Student: The target is an addiction module toxin of the RelE/StbE family, from Bacillaceae.

Target sequence: MVELRWSLLAAEDLENICLYIEKDSGRYARIIAQEIVGMVDSIPAFPYSGRMVPKYNSEFIREKIIKSYRVIYRIHEEYIEVVRILHQSKQLKDNLEE

Starting minibinder: QRSVIDISSDGNKFFLSAEGGFYFEFDEDDPSDEELEEVVEAIDSLPGDPFFRLKDNKALRFLLLYFQARRQ

A model of the two together, with the target as the first chain:
Amino acid sequence: MVELRWSLLAAEDLENICLYIEKDSGRYARIIAQEIVGMVDSIPAFPYSGRMVPKYNSEFIREKIIKSYRVIYRIHEEYIEVVRILHQSKQLKDNLEE
Amino acid sequence: QRSVIDISSDGNKFFLSAEGGFYFEFDEDDPSDEELEEVVEAIDSLPGDPFFRLKDNKALRFLLLYFQARRQ
């Protein structure tokens, strides 16, 4: 199985999600974080099972949804990069840009 | 080339390392602000934005502590 790497932006996205939820429940924030990481850890087993993201028109940029969160990842030859984690109501602007 | 930072845990310790760069070892009980600042500075010295490789589910807690410290 190819290895999994988190981009800086994706790691920041996860932290911001946790901070937002903690305002209401620290327990639920931990549950959601564990569910997101658990789904992310499953990606290398079936990398192409996620949907293509139409905006990028690339078979190597895929998404999976867990609860209300879109996990966007990129398939590289030697690893899978978790690129962003977005609430489903958020638009993809400036994602994957330098 | 972007660096890969490995974050792992064993027993009551966290381990954080980058190949050819740095190595840190912390007790799980709240690393001091000074220790976290050293990590922030070390990561900031790397060329480009790093990747993170979480070796286990407990490593997520350290990653969150890092971002909290980086924000300050």

Tutor: All structures here are computed, not measured, as is every verdict on whether a change strengthens, weakens or maintains binding.

Student: The first variant is Ala59→Ser, in the binder's second helix, where the alanine makes no lasting target contact. What happens?

Tutor: It is predicted to bind about as tightly as the starting design, which remains the parent. The serine also stays clear of the target, probably why it matters little, though binder Leu60 loses contact with target Leu14.

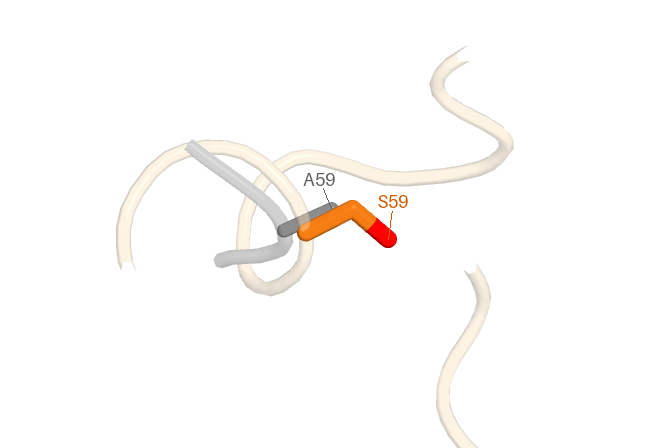
Ala59→Ser, with the old side chain gray and the new one orange; target residues, blue in these close-ups, are too distant to appear. The close-ups each come from a single predicted structure, whose polar contacts are dashed; the text follows the consensus of the predictions, so the two can differ.

Student: What about Gly11→Asp, at a loop position with no stable hold on the target?

Tutor: This variant is predicted to bind more weakly. Aspartate makes no lasting contact either, so the interface offers no explanation. The loop may need glycine's backbone freedom.

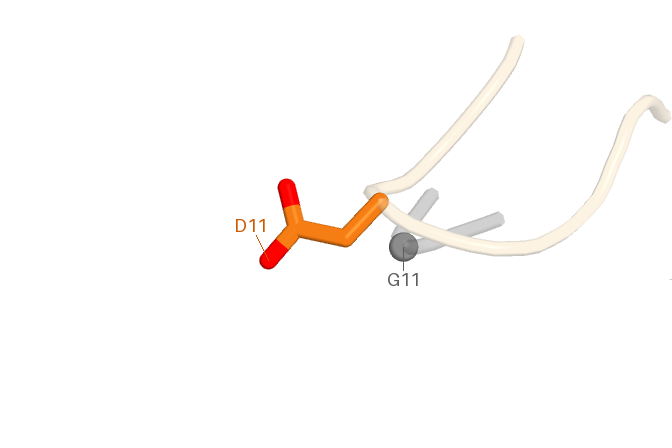
Gly11→Asp, with the old binder overlaid on the new pose and no target residue near enough to show.

Student: Next is Pro50→Ile + Arg53→Asn + Lys55→Ser. Pro50 grazes target Trp6, Ser7 and Leu8, and Lys55 has no regular partner. Arg53, in the fourth strand, forms a salt bridge with target Glu3 but lies near the positive target Arg5.

Tutor: Predicted binding is much weaker, and no reliable complex emerges. Changing this strand and both flanking loops may disturb its fit, but no single replacement can be blamed.

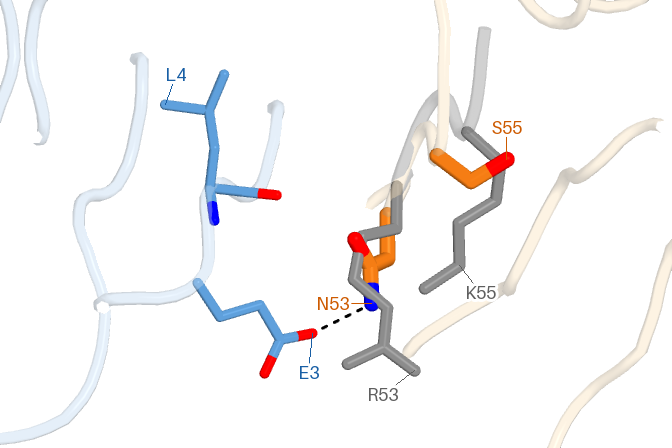
Arg53→Asn and Lys55→Ser, shown with target Glu3 and Leu4.

Student: And Phe51→Tyr + Gln68→Asn + Arg70→Tyr? Phe51 lies against target Arg5, Tyr79 and Glu81. In the second helix, Gln68 brushes target Glu15 and Arg70 pairs with target Glu12.

Tutor: Together they give a design predicted to bind more weakly. Tyr51 keeps the old contacts and adds target Ser7, while Asn68 makes a hydrogen bond to Glu15 involving the backbone. However, Tyr70 loses the salt bridge, and binder Phe52 leaves target Ala11. The losses may outweigh the gains.

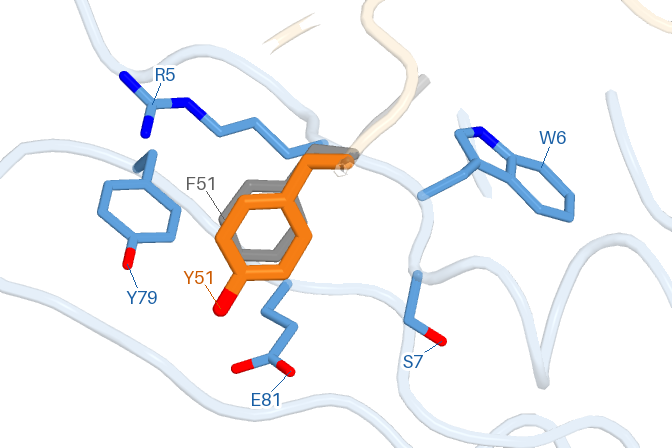
Phe51→Tyr among target Arg5, Trp6, Ser7, Tyr79 and Glu81.

Student: How does Phe67→Tyr + Arg70→Lys + Arg71→Ala fare? Phe67 rests on the target's helix at Leu8, Ala11, Glu12 and Glu15. Arg70 pairs with target Glu12, and Arg71 pairs with Glu15 and hydrogen-bonds to Asn16.

Tutor: It is predicted to bind far more weakly, with no dependable placement on the target. Alanine cannot supply Arg71's polar bonds, and tyrosine's hydroxyl may fit poorly where Phe67 sits. Either could contribute, as could the lysine.

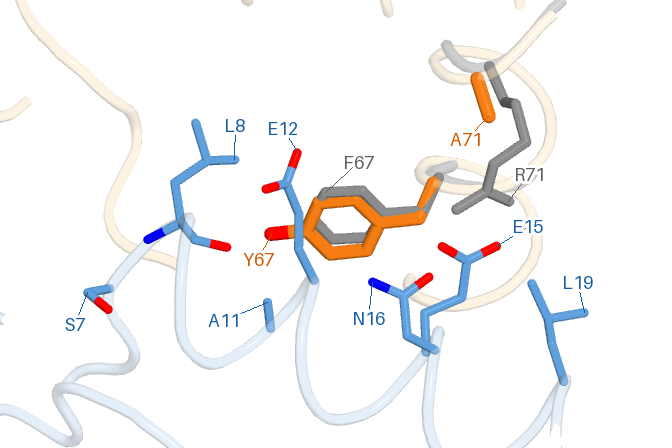
Phe67→Tyr and Arg71→Ala, overlaid on the earlier pose near target Leu8, Ala11, Glu12, Glu15 and Asn16.

Student: What does Leu54→Val do? That leucine, in the fourth strand, leans on target Trp6.

Tutor: This replacement alone makes predicted binding much weaker and leaves the binder's position uncertain. Valine is also hydrophobic, but it is shorter and branches closer to the backbone. Covering the tryptophan ring probably takes leucine's reach.

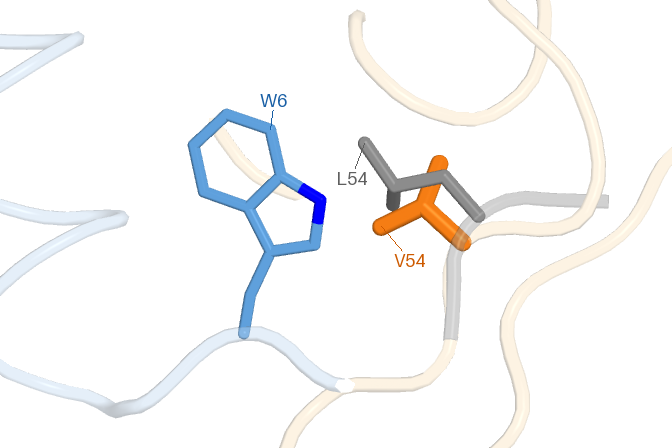
Leu54→Val beside target Trp6.

Student: Now Asp49→Leu, in the loop before that strand, where the aspartate sits against target Leu8.

Tutor: The variant is predicted to bind more weakly. Leu49 only skims Leu8, although binder Arg71 gains contact with target Leu19. Matching leucine with leucine sounds attractive, but aspartate often shapes turns, and it may hold this loop in place.

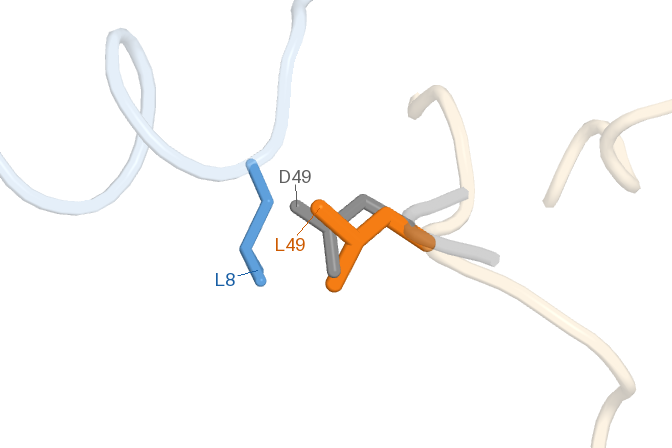
Asp49→Leu next to target Leu8.

Student: Then comes Ile5→Val + Lys58→Glu + Leu64→Phe. Neither Ile5, in the first strand, nor Lys58, in the second helix, holds on to the target. Leu64, further along that helix, touches target Glu15 and Cys18.

Tutor: This one is predicted to bind much more tightly and becomes the parent, carrying all three replacements forward. Phe64 keeps both contacts and also reaches target Leu14, while Val5 and Glu58 make no lasting contact. Binder Phe52 and Leu63 lose target Ala11, and Leu60 loses target Ala33. The broad ring plausibly covers the target's helix better, though this variant alone cannot assign the credit.

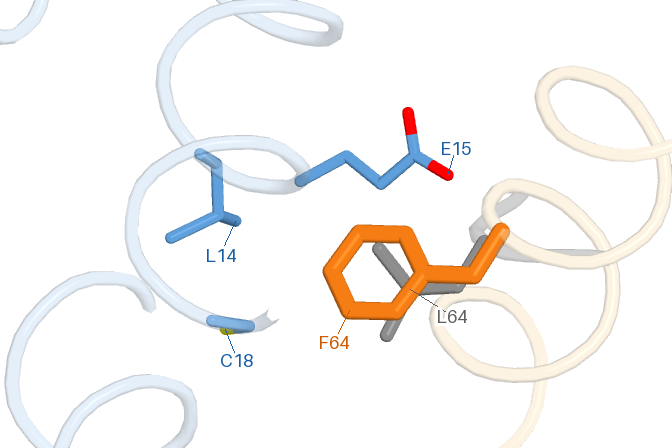
Leu64→Phe with target Leu14, Glu15 and Cys18.

Student: On that parent, what about Arg2→Leu + Arg53→Tyr + Arg70→His? Arg2, which starts out paired with target Glu81, now just grazes it and Ser7. The other arginines still bridge to target Glu3 and Glu12.

Tutor: Much weaker binding is predicted, without a trustworthy docked structure. Removing so much positive charge near the target's glutamates may hurt, or tyrosine may be too bulky for its site. The effects cannot be separated.

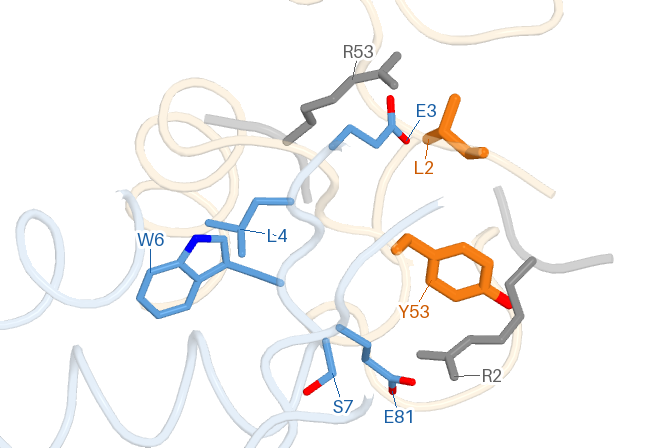
Arg53→Tyr and Arg2→Leu, overlaid on the earlier pose near target Glu3, Trp6, Ser7 and Glu81.

Student: And Arg2→Asn + Phe51→Ile + Phe52→Asp? Arg2 and Phe51 lie by target Glu81, with Phe51 also on Arg5 and Tyr79. Phe52 touches target Leu8 and makes a backbone-to-backbone hydrogen bond with Trp6.

Tutor: The combination is predicted to bind far more weakly, and its position cannot be settled. Both rings are gone, and a charge replaces the one beside Leu8. Aspartate also favors strands poorly, so it may undermine the backbone pairing.

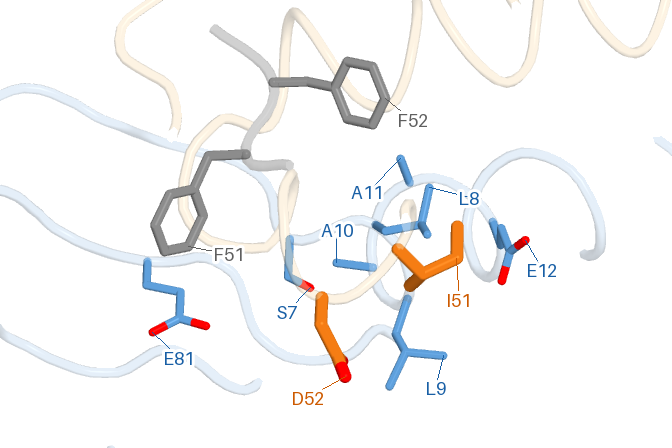
Phe51→Ile and Phe52→Asp, overlaid on the earlier pose near target Ser7, Leu8, Ala11 and Glu81.

Student: What about Phe64→Leu by itself? The ring spans target Leu14, Glu15 and Cys18.

Tutor: With leucine back, the design is predicted to bind much more weakly. Leu64 holds only Glu15. Binder Leu60 regains target Ala33 and Arg71 regains its bond to target Asn16, but these do not compensate. Since Val5 and Glu58 remain, this isolates the value of phenylalanine, probably its coverage of Leu14 and Cys18.

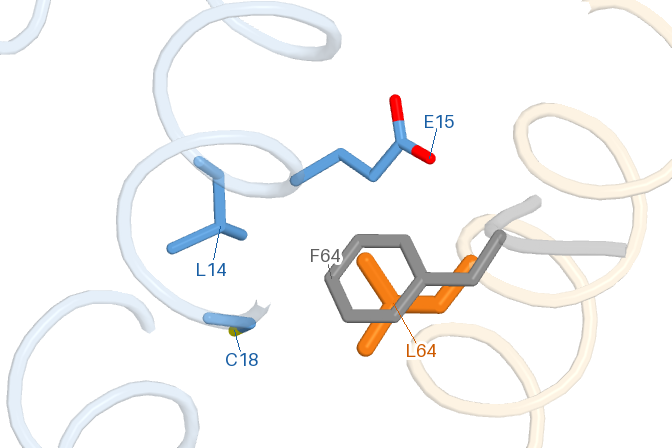
Phe64→Leu facing target Leu14, Glu15 and Cys18.

Student: Next is Phe52→Leu + Arg53→Asn + Phe67→Glu. Phe52 meets target Trp6 and Leu8, Arg53 pairs with Glu3, and Phe67 covers Leu8, Ala11, Glu12 and Glu15.

Tutor: Predicted binding is far weaker, and no credible arrangement appears. Glu67 is a natural suspect, since it would swap a nonpolar ring for a negative charge beside the target's glutamates. The strand replacements may share the blame.

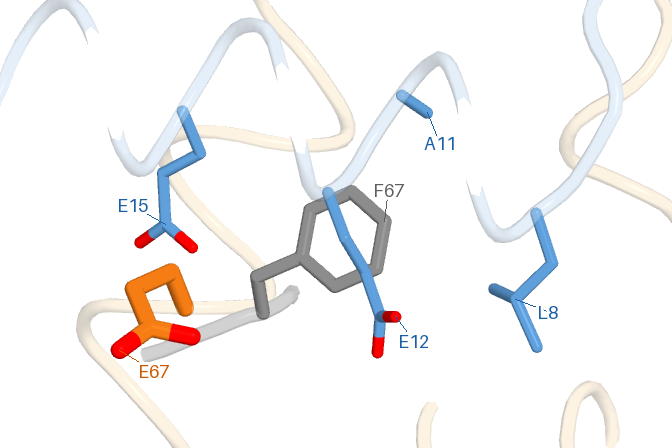
Phe67→Glu, overlaid on the earlier pose by target Leu8, Ala11, Glu12 and Glu15.

Student: How about Val4→Ala, in the first strand? The valine rests against target Arg5.

Tutor: It is predicted to bind much more weakly. Alanine no longer reaches Arg5, and the effect spreads: binder Phe51 loses target Tyr79 and Glu81, and Asp49 loses target Leu8. Valine seems to brace this part of the interface as well as touching the target.

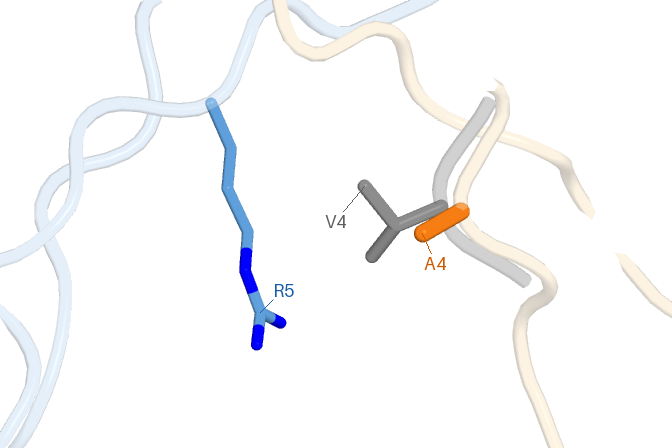
Val4→Ala near target Arg5.

Student: What happens with Arg53→Asn + Asn57→Glu + Phe64→Leu? Arg53 pairs with target Glu3, the loop residue Asn57 brushes Val37, and Phe64 covers Leu14, Glu15 and Cys18.

Tutor: The variant is predicted to bind far more weakly and has no well-defined position. Phe64→Leu is costly even alone, so this says little about the other two.

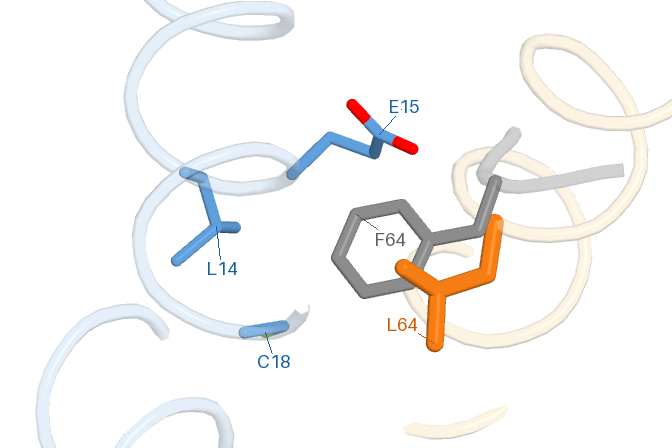
Phe64→Leu alongside target Leu14, Glu15 and Cys18.

Student: And Arg2→Asn + Pro50→Ser + Gln68→Leu? All three touch the target only lightly: Arg2 at Ser7 and Glu81, Pro50 at Trp6, Ser7 and Leu8, and Gln68 at Glu15.

Tutor: Binding is predicted to be much weaker. Asn2 and Leu68 make no lasting contact, while Ser50 keeps proline's light ones. Binder Phe51 gains target Ser7, but Asp49 loses Leu8. Such modest shifts hardly explain the drop, though proline's rigidity may matter to the loop.

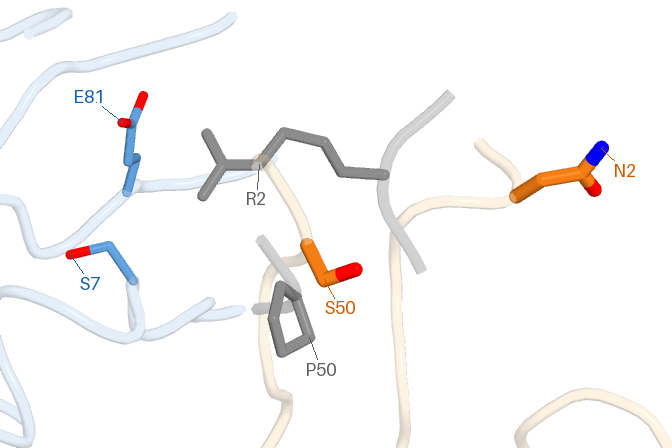
Pro50→Ser and Arg2→Asn, shown with target Ser7 and Glu81.

Student: What about Arg53→Val alone? The arginine still forms its salt bridge with target Glu3, close to target Arg5.

Tutor: This variant is predicted to bind more tightly, and it becomes the parent. Val53 nestles against both Glu3 and Arg5. The salt bridge is gone, and binder Asp6 now lies near the like-charged Glu3, but the repulsion from Arg5 is gone too. Asparagine and tyrosine would also remove that repulsion, yet appear only in combinations that fare badly. Valine's compact shape and preference for strands may therefore count as well.

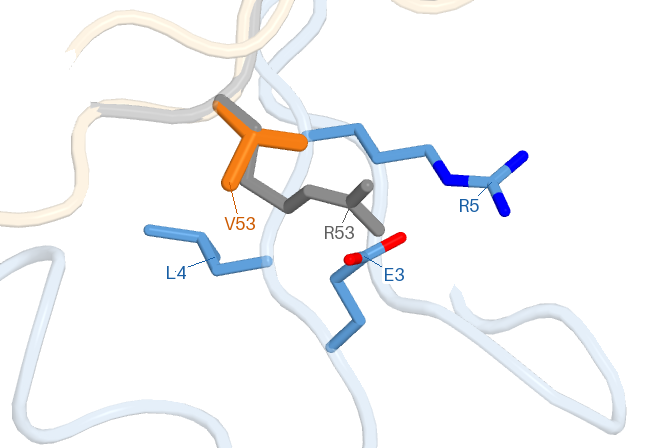
Arg53→Val with target Glu3, Leu4 and Arg5.

Student: Then Ala18→Ser + Asn57→Arg + Leu60→Tyr? Ala18, in the second strand, and Asn57 have no regular target contact in this parent. Leu60, in the second helix, touches target Leu14.

Tutor: It is predicted to bind more tightly, and all three replacements are kept. Tyr60 extends across target Leu14, Ala33, Gln34 and Val37, while Arg57 grazes Val37 and Ser18 stays clear. Binder Glu58 gains a hydrogen bond to target Gln34, and Phe52 and Leu63 recover Ala11, although Arg70 loses its salt bridge to Glu12. Tyrosine suits a mostly nonpolar patch with a polar edge and is the likeliest contributor, but it is not tested alone.

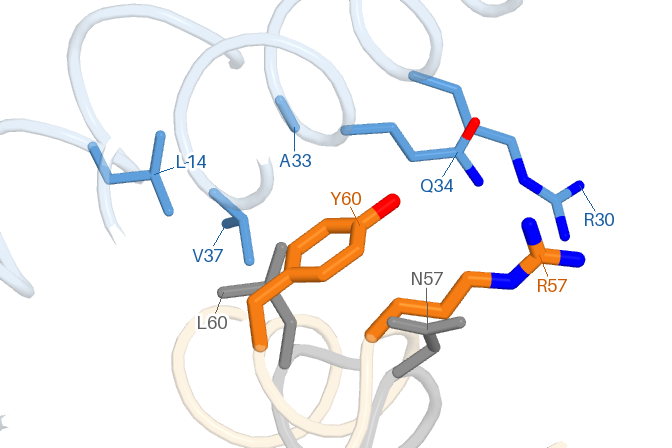
Leu60→Tyr and Asn57→Arg among target Leu14, Arg30, Ala33, Gln34 and Val37.

Student: Which design comes out best overall?

Tutor: That last one, which is predicted to bind far more tightly than the start, with a confidently modelled interface. It carries Ile5→Val + Ala18→Ser + Arg53→Val + Asn57→Arg + Lys58→Glu + Leu60→Tyr + Leu64→Phe.

Final sequence: QRSVVDISSDGNKFFLSSEGGFYFEFDEDDPSDEELEEVVEAIDSLPGDPFFVLKDREAYRFLFLYFQARRQ

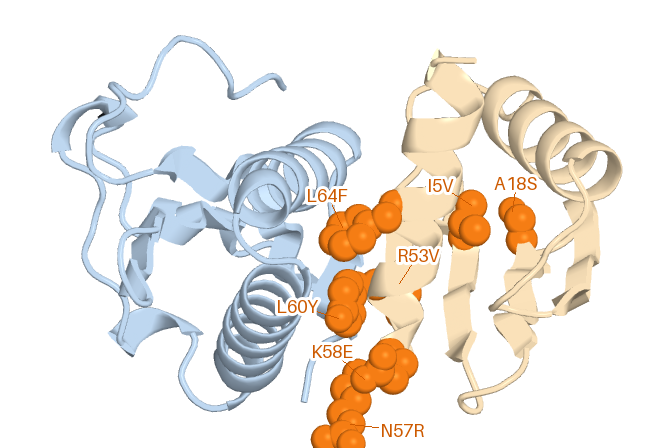
The whole final complex, with the target pale blue, the binder pale orange and side chains that differ from the start as orange spheres.

Student: So what does this target want from a binder?

Tutor: Along the target's strand from Glu3 to Trp6, the predictions favor backbone pairing through binder Phe52, supported by well-fitted nonpolar side chains. Val4 and Val53 meet target Arg5, Leu54 covers Trp6, and Phe51 reaches Tyr79 and Glu81.

On the target's helices, they favor aromatic rings: binder Tyr60 across Leu14, Ala33 and Val37, Phe64 over Leu14 and Cys18, and Phe67 by Leu8 and Ala11. Evidence for a ring is strongest at position 64, since Phe51, Phe52, Leu60 and Phe67 change only in combinations. Around this core, binder Glu58 pairs with target Arg30 and Arg71 with target Glu15, though the salt bridges from positions 53 and 70 prove dispensable.

The predictions argue against shrinking binder Val4, Leu54 or Phe64, against aspartate at 11 or leucine at 49 in the loops, and, more tentatively, against acidic residues in place of Phe52 or Phe67.